# Mutating a minibinder against an arginine–tRNA ligase

One leucine, partway along a target helix, sat where four side chains of the starting binder converged. The target was the cytoplasmic arginine–tRNA ligase of Pseudocrenilabrinae, possibly just one domain of it, and the binder had 82 residues.

Target: MLNINQRLQEVFGEAIRASCPELDNPPLSIAPSQQGKFGDYQCNSAMSMSQMLKAKGIKMNPREIAEKIITNLPDNELVQKTEVAGPFINIYLQKTFVSKQLSNLLINGVQPPPLPSKKK

Starting binder: SNSSASQRILASIADGLEQYLEGVDRELAEEVRRAREAIRRSRTLSAALEILAEVLEVLRRELDRETREKLGEIIEEVPKNQ

Modelled complex:
């Protein structure tokens, strides 16, 4: 209903493509965190991206890739902050934004529009 | 670092809705109570969000707009108390 995972995929997918344009279909791996100390969601795409880049003769370790992804995150209201933990990105949602979306769902039943893309 | 904190916020939202609804519609209050308990047992924020969103759709269909707006105020206030 709120499509939080899909919105995160849109935001991180843009950042992932911008970070490693050498990759044709970079993996988009975002899942709810299994423990609260790892944020609300976790992105683990950097590990697979590192392996794909190595296959193309480009050496970039997963932590370096994770840092590039964060640098290229487009403007958005959903993510409060991120934290690189080895090859993983821990994602913390903006809770007031989430509660506002829940309020709007109750009152209007309308899902918000897609997050705007970062311009070049 | 605090999926449990996020789930506590969602459970607190459900609790506030339940308390308000006990004076409006006890059957809907009971549906919210069941959702609050399921939220507390859920393992991820995503699961808790789905549970809450589902009960909010029931409330949207069953309640008039004035009541929904009052419940919306409750929803938006809870995270501000963090």
């Amino acid at each position: 209903m709120l499509n939080i995972n899909q919105r995160l995929q849109e935001v991180f997918g843009e950042a992932i493509r911008a970070s490693c344009p050498e990759l044709d279909n970079p993996p988009l791996s975002i899942a709810p965190s299994q423990q609260g100390k790892f944020g609300d969601y976790q992105c683990n795409s950097a590990m697979s991206m590192s392996q794909m880049l190595k296959a193309k003769g480009i050496k970039m370790n997963p932590r370096e890739i994770a840092e590039k992804i964060i640098t290229n995150l487009p403007d958005n209201e959903l993510v409060q902050k991120t934290e690189v933990a080895g090859p993983f990105i821990n994602i913390y949602l903006q809770k007031t934004f989430v509660s506002k979306q829940l309020s709007n769902l109750l009152i209007n039943g309308v899902q918000p529009p897609p997050l705007p893309s970062k311009k070049k | 670092s605090n999926s449990s904190a996020s789930q506590r916020i969602l459970a607190s939202i459900a609790d506030g809705l339940e308390q308000y609804l006990e004076g409006v519609d006890r059957e809907l209050a009971e549906e919210v109570r069941r959702a609050r308990e399921a939220i507390r047992r859920s393992r991820t924020l995503s699961a808790a969000l789905e549970i809450l969103a589902e009960v909010l759709e029931v409330l949207r269909r069953e309640l008039d707009r004035e009541t929904r707006e009052k419940l919306g105020e409750i929803i938006e206030e809870v995270p501000k108390n963090q």

That leucine was L102. Binder helices 3 and 4 lay against its helix, while the binder's N-terminal region reached target G36 and D40. All structures and binding outcomes here were computed, not measured. Each trial mutated the working design, meaning the best one so far, and was compared with it.

## Trial 1: R68M+I75W+E76H

Binder R68 hydrogen-bonded to the backbone of target L106 and I107. I75 packed on target S99, L102, S103 and L106, and E76 touched K100 and hydrogen-bonded to S103.

The mutant was predicted to stick far worse than the working design, and no reliable pose emerged. Lost hydrogen bonds or tryptophan's bulk could have been responsible.

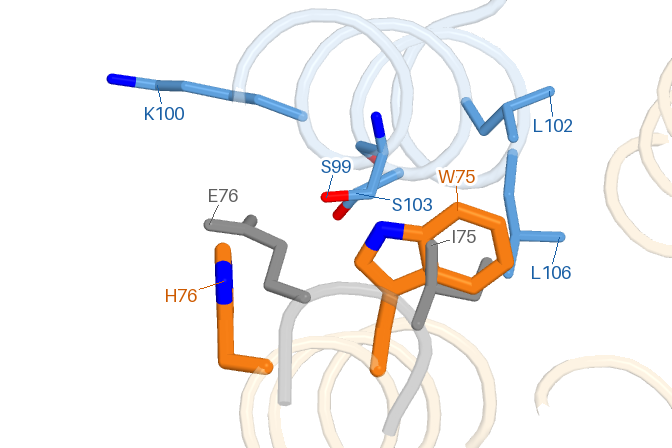
I75W and E76H overlaid on the earlier pose near target S99, K100, L102, S103 and L106, with old side chains gray, new ones orange and target residues blue. Dashes in these pictures mark polar contacts in a single prediction; the text goes by what most predictions agree on, which may be fewer bonds.

## Trial 2: S1M+S46T+E57Q

Binder S1 had no stable contact, S46 rested on target P32, and E57 grazed target L105.

The modelled interface bound about the same. T46 hydrogen-bonded to target Y41, Q57 packed on target M1 and L105, and the new N-terminal methionine stayed free. Extra contacts brought no evident benefit.

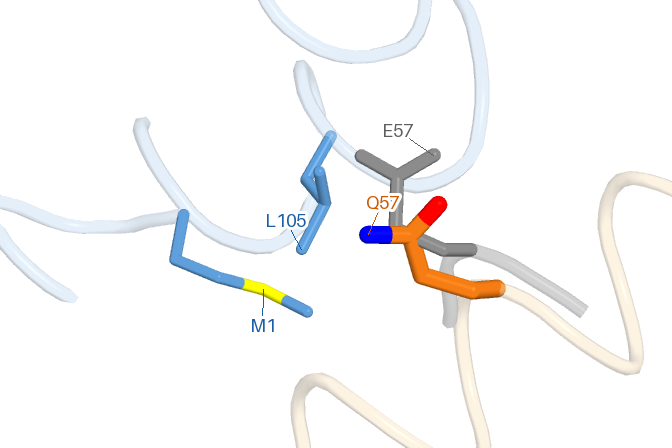
E57Q beside target M1 and L105.

## Trial 3: R60M+I75N

Binder R60 lay against target L106 and G109, and I75 covered the patch around target L102.

Predicted binding dropped sharply, again without a trustworthy pose. Both trials that lost the pose had replaced I75, suggesting that this greasy patch suited an aliphatic side chain, although neither isolated the mutation.

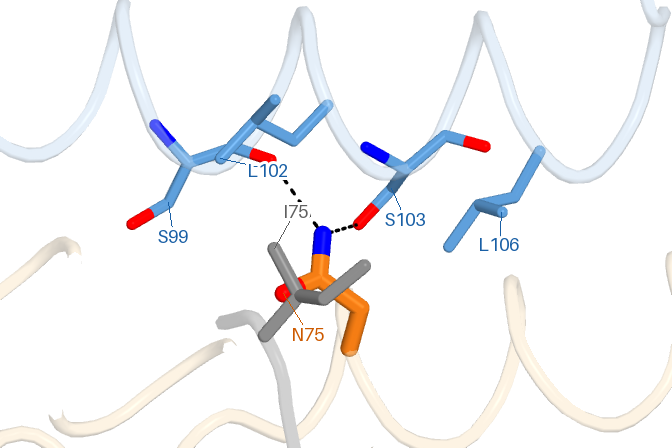
I75N near target S99, L102, S103 and L106.

## Trial 4: L56I+R65F+G72L

Binder L56 packed on target L102 and L106. R65 hydrogen-bonded to target N108, and G72's backbone to target S103.

Relative to the working design, computed affinity was lowered. I56 added target L105, F65 met I107, and L72 covered S103, L106 and I107. However, both hydrogen bonds went, and binder R68, E69 and E76 lost packing, so helix 4 may have been dislodged.

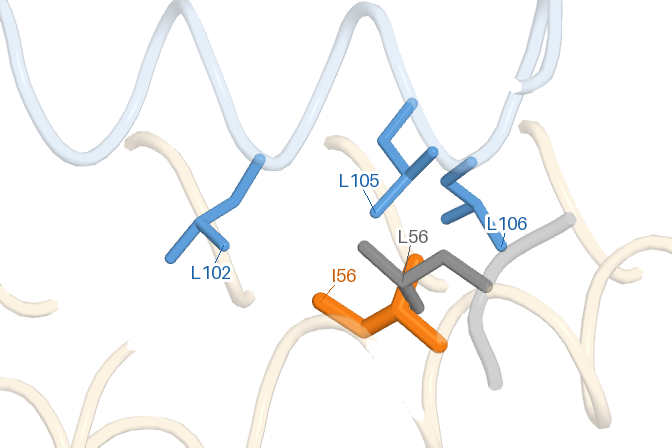
L56I among target L102, L105 and L106.

## Trial 5: S4G+A53M

Binder S4 only brushed target G36, and A53 touched target M1.

Against the working design, the prediction was roughly equivalent. G4 remained marginal, while M53 reached target L2 and L105. That hydrophobic edge apparently had room for a longer side chain without rewarding it.

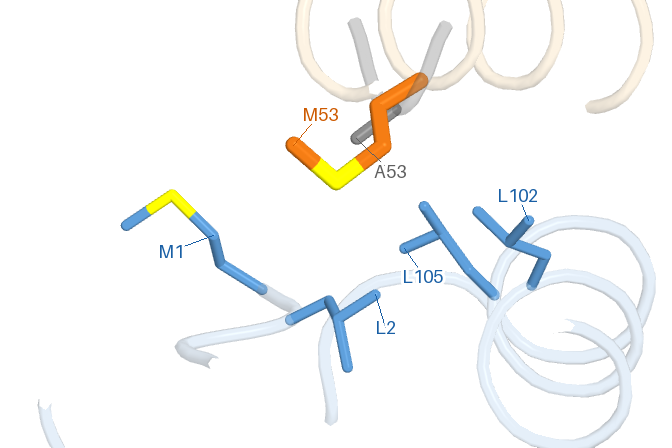
A53M near target M1, L2, L102 and L105.

## Trial 6: Q82M

Q82, the binder's last residue, had no lasting contact with the target.

With Q82M introduced, predicted affinity held steady. Methionine found no partner either, as might be expected of a loose terminus.

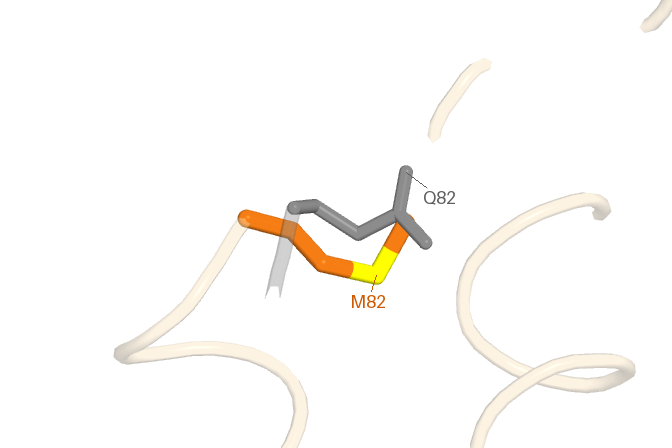
Q82M, with no target residue close enough to draw.

## Trial 7: A5P+S6G+S46E

Binder A5 made no consistent contact, S6 hydrogen-bonded to target D40, and S46 sat on target P32.

This binder was predicted to stick better and became the working design. P5 packed on target G39 and Y92, G6 bonded to D40 through its backbone, and E46 kept P32 while hydrogen-bonding to target Y41.

Proline often suits a helix's first turn and may have steadied helix 1. No mutation could be credited separately, and T46 had also bonded to Y41 without a net gain.

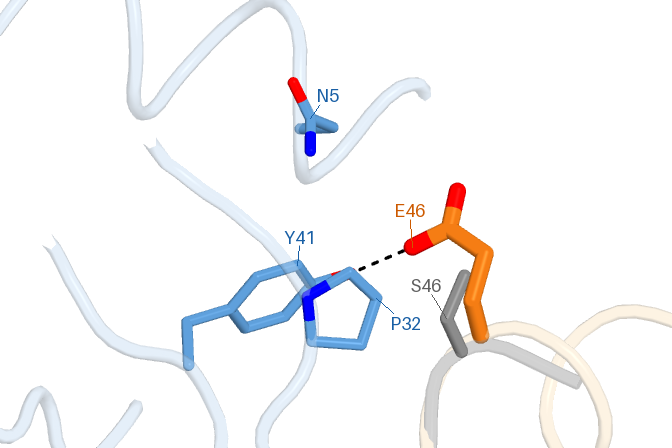
S46E near target N5, P32 and Y41.

## Trial 8: I13Y+P79T

Binder I13 skimmed target S99 and L102, while P79 packed on target K95, T96 and S99.

The variant's interface bound worse in the model. Y13 packed on S99 and L102 and hydrogen-bonded to target S103, while T79 lost T96. Binder I75 lost S99 and L102, suggesting that the tyrosine had intruded on its space.

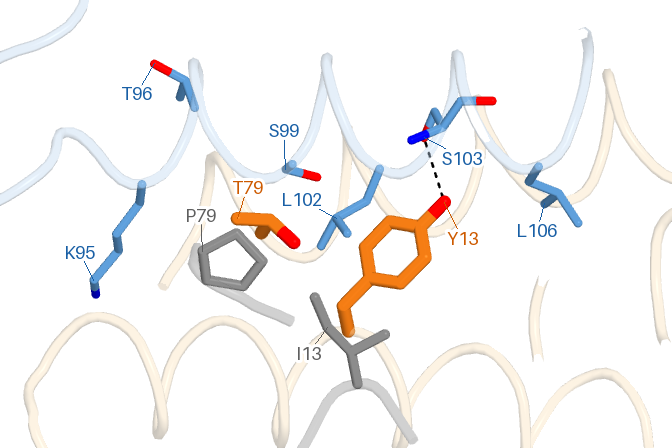
P79T and I13Y along target K95, T96, S99, L102, S103 and L106.

## Trial 9: I9L+A53I

Binder I9 packed on target K95, and A53 now only grazed target M1 and L105.

Predicted binding rose, and both mutations were carried forward. L9 kept K95 and added target V98, I53 packed on M1 and L105, and binder L49 gained target L2. Fuller hydrophobic coverage was a plausible reason, though the two contributions were not separated.

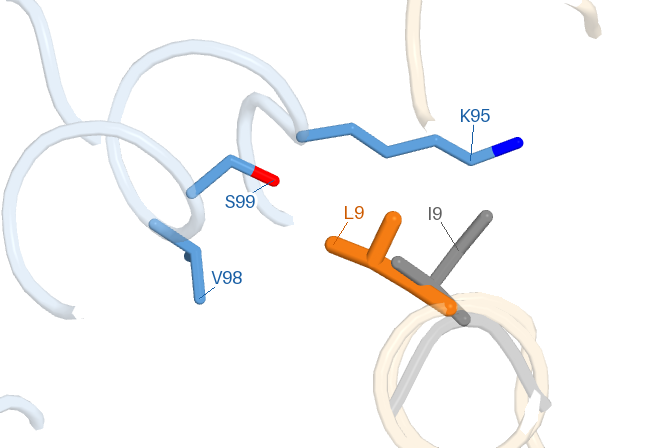
I9L beside target K95, V98 and S99.

## Trial 10: S3T+R43M

Binder S3 was barely within reach of target G36, as was R43 of target S33 and Q34.

Computed affinity was neither appreciably raised nor lowered. Both replacements stayed at the fringe of this target loop, probably too distant for their chemistry to matter.

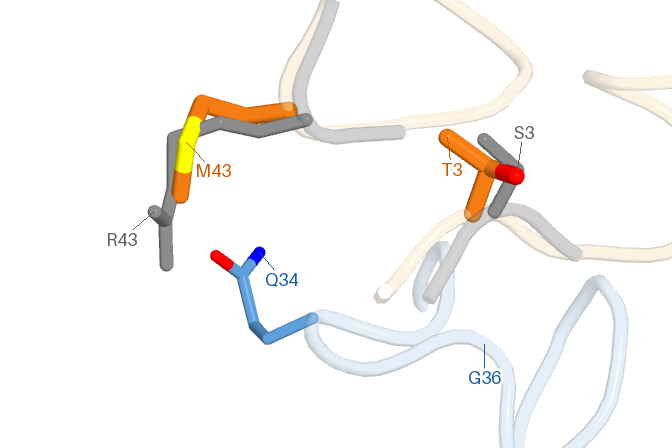
R43M and S3T near target Q34 and G36.

## Trial 11: L45F

Binder L45, in helix 3, packed on target D40, Y41 and L93.

Compared with the working design, L45F was predicted to be stronger, and it was kept. Phenylalanine touched the same three residues, and binder S4 gained packing on target G36. The broader ring probably filled this partly aromatic, partly aliphatic site more closely.

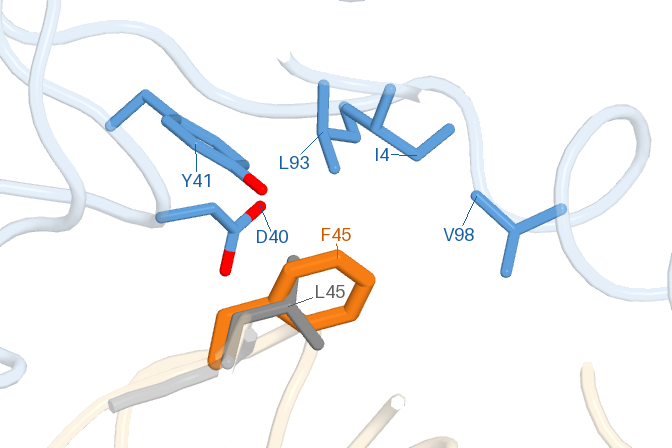
L45F among target I4, D40, Y41, L93 and V98.

## Trial 12: I53T+E69N+G72K

Binder I53 packed on target L105 and E69 on target I107, while G72's backbone bonded to target S103.

With these introduced, modelled affinity stayed about level. T53 kept L105, N69 largely withdrew from I107, and K72 packed on S103 and I107 despite the like charge of target K100 nearby. Binder R65 lost its bond to target N108. Neither that bond nor glycine at 72 therefore seemed essential.

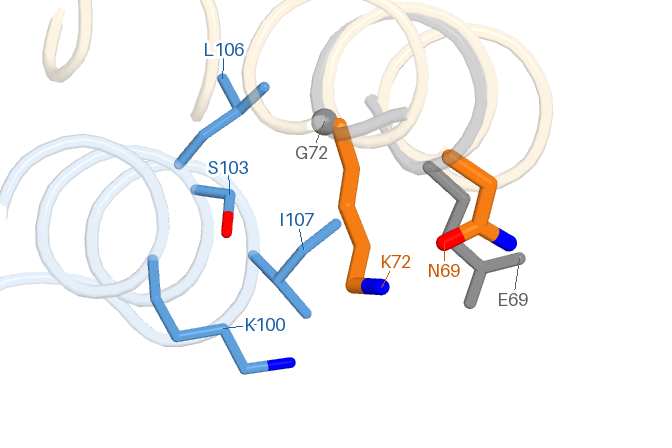
G72K and E69N near target K100, S103, L106 and I107.

## Trial 13: I13W+L56M+E69D

Binder I13 lightly touched target S99 and L102, L56 packed on target L102 and L106, and E69 on I107.

The mutant was predicted to stick far worse. W13 pressed on target V98, S99 and L102, M56 kept leucine's partners, and D69 hardly reached I107. Binder L9 lost V98 and L52 lost L102. As with tyrosine, a large ring at 13 may have displaced its neighbours, though the other mutations could have contributed.

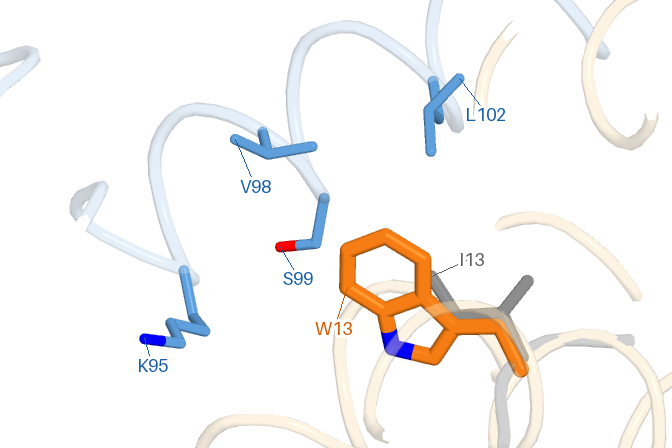
I13W against target K95, V98, S99 and L102.

## Trial 14: D25R+T67H+P79G

Binder D25 and T67 had no steady partners, whereas P79 lay on target K95, T96 and S99.

The predicted interface bound essentially no differently. R25 and H67 stayed clear of the target, and G79 gave up most of proline's packing. Binder Q82 picked up K95, perhaps compensating.

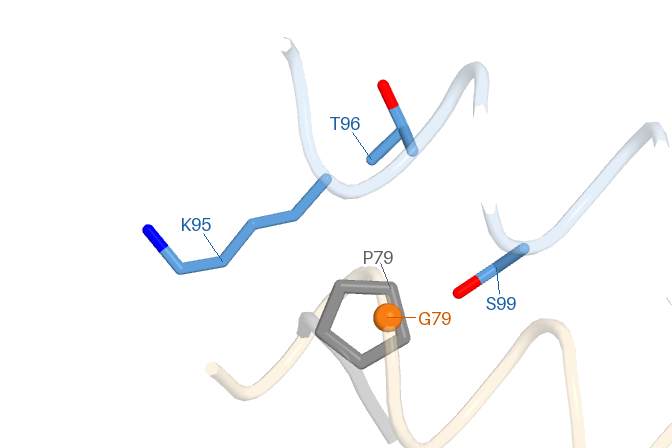
P79G beside target K95, T96 and S99.

## Trial 15: E69K+P79A

Binder E69 rested on target I107, and P79 on target K95, T96 and S99.

Computed binding stayed level. K69 still packed on I107, so reach seemed more relevant to that contact than charge. A79 made only glancing contacts, and binder Q82 again met K95.

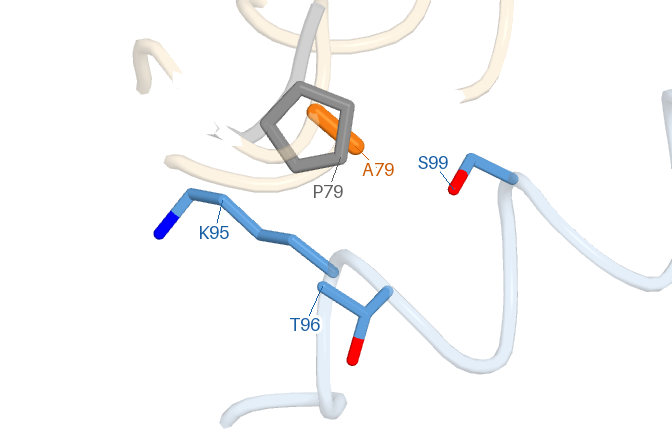
P79A near target K95, T96 and S99.

## Trial 16: R60Y

In the working design, binder R60 packed on target L106.

Predicted affinity was about unchanged. Y60 lay on target I107, N108 and G109 instead, and binder E76 formed a salt bridge with target K100. Arginine's charge was apparently dispensable at this end of the target helix.

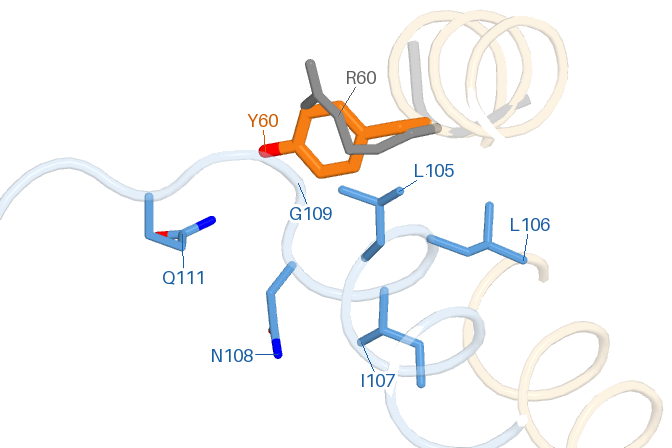
R60Y near target L105, L106, I107, N108, G109 and Q111.

## Trial 17: P79G

This time binder P79, which packed on target K95, T96 and S99, was mutated alone.

Against the working design, the prediction was equivalent. Glycine scarcely touched those residues, while binder Q82 gained K95 and L52 lost target L102. Proline was evidently not required here.

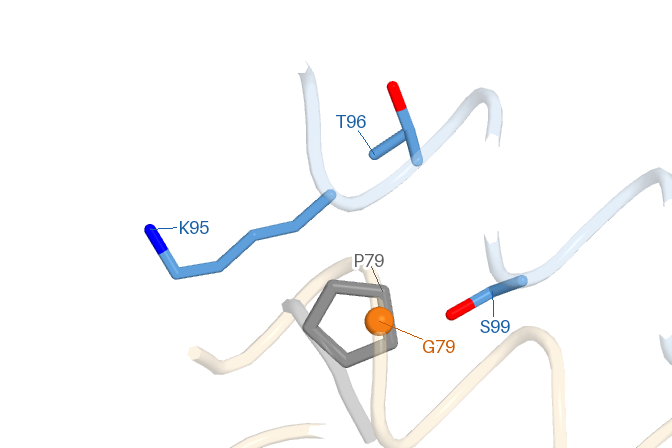
The single mutation P79G beside target K95, T96 and S99.

## Trial 18: F45W+R60Q+P79N

Binder F45 packed on target D40, Y41 and L93, R60 on target L106, and P79 on K95, T96 and S99.

With these introduced, predicted affinity fell steeply. W45 added target I4 and V98 and a hydrogen bond to Y41, Q60 added G109, and N79 lost S99. Binder T44 lost target Q34, and L49 lost L102. Since positions 60 and 79 had tolerated other substitutions, an oversized tryptophan shifting helix 3 was the likeliest explanation, though unproven.

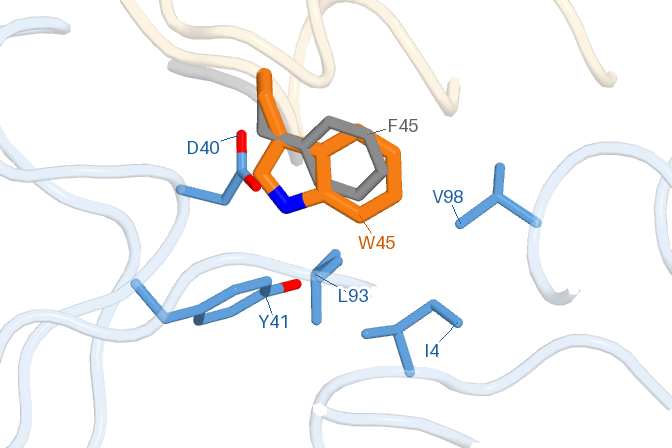
F45W among target I4, D40, Y41, L93 and V98.

## Trial 19: S4K

Binder S4 by now packed on target G36 and D40 and hydrogen-bonded to D40.

The lysine mutant was predicted to stick worse. K4 formed no salt bridge with D40 and only brushed G36. Hydrogen bonds from binder N2 to G36 and from E46 to target Y41 also disappeared. A small residue probably fitted this loop better, consistent with glycine being tolerated before S4 had engaged D40.

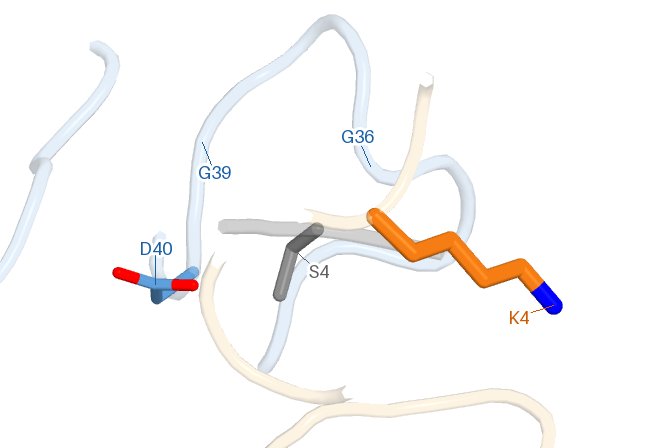
S4K near target G36, G39 and D40.

## The final design and what the target wants

The best design came from trial 11 and carried A5P+S6G+I9L+L45F+S46E+A53I. It was predicted to bind far better than the starting binder, with a confidently modelled interface.

Final binder: SNSSPGQRLLASIADGLEQYLEGVDRELAEEVRRAREAIRRSRTFEAALEILIEVLEVLRRELDRETREKLGEIIEEVPKNQ

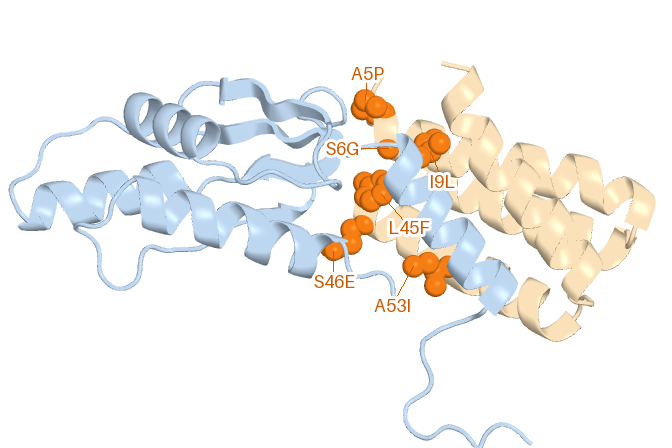
The final complex, with the target pale blue, the binder pale orange and the mutated side chains as orange spheres.

The predictions favored aliphatic coverage of the target helix. Binder L49, L52, L56 and I75 surrounded target L102, with L9 on V98, I53 on L105 and L71 on L106. Binder R68 and E76 flanked this core with hydrogen bonds to the L106 and I107 backbone and to S103, respectively.

At target D40, Y41 and L93, they favored phenylalanine at binder position 45, the only improvement traced to a single mutation. Nearby, they favored a compact N-terminal region, with S4 and the G6 backbone bonding to D40 and P5 resting on target Y92, alongside E46 bonding to Y41. Binder positions 53, 60, 69 and 79 tolerated some variety.

The predictions argued against lysine at binder position 4 and, less certainly because other mutations came along, against large aromatics at 13, tryptophan at 45 and replacing L56 or I75. Above all, they favored side chains that fitted without costing their neighbours contacts.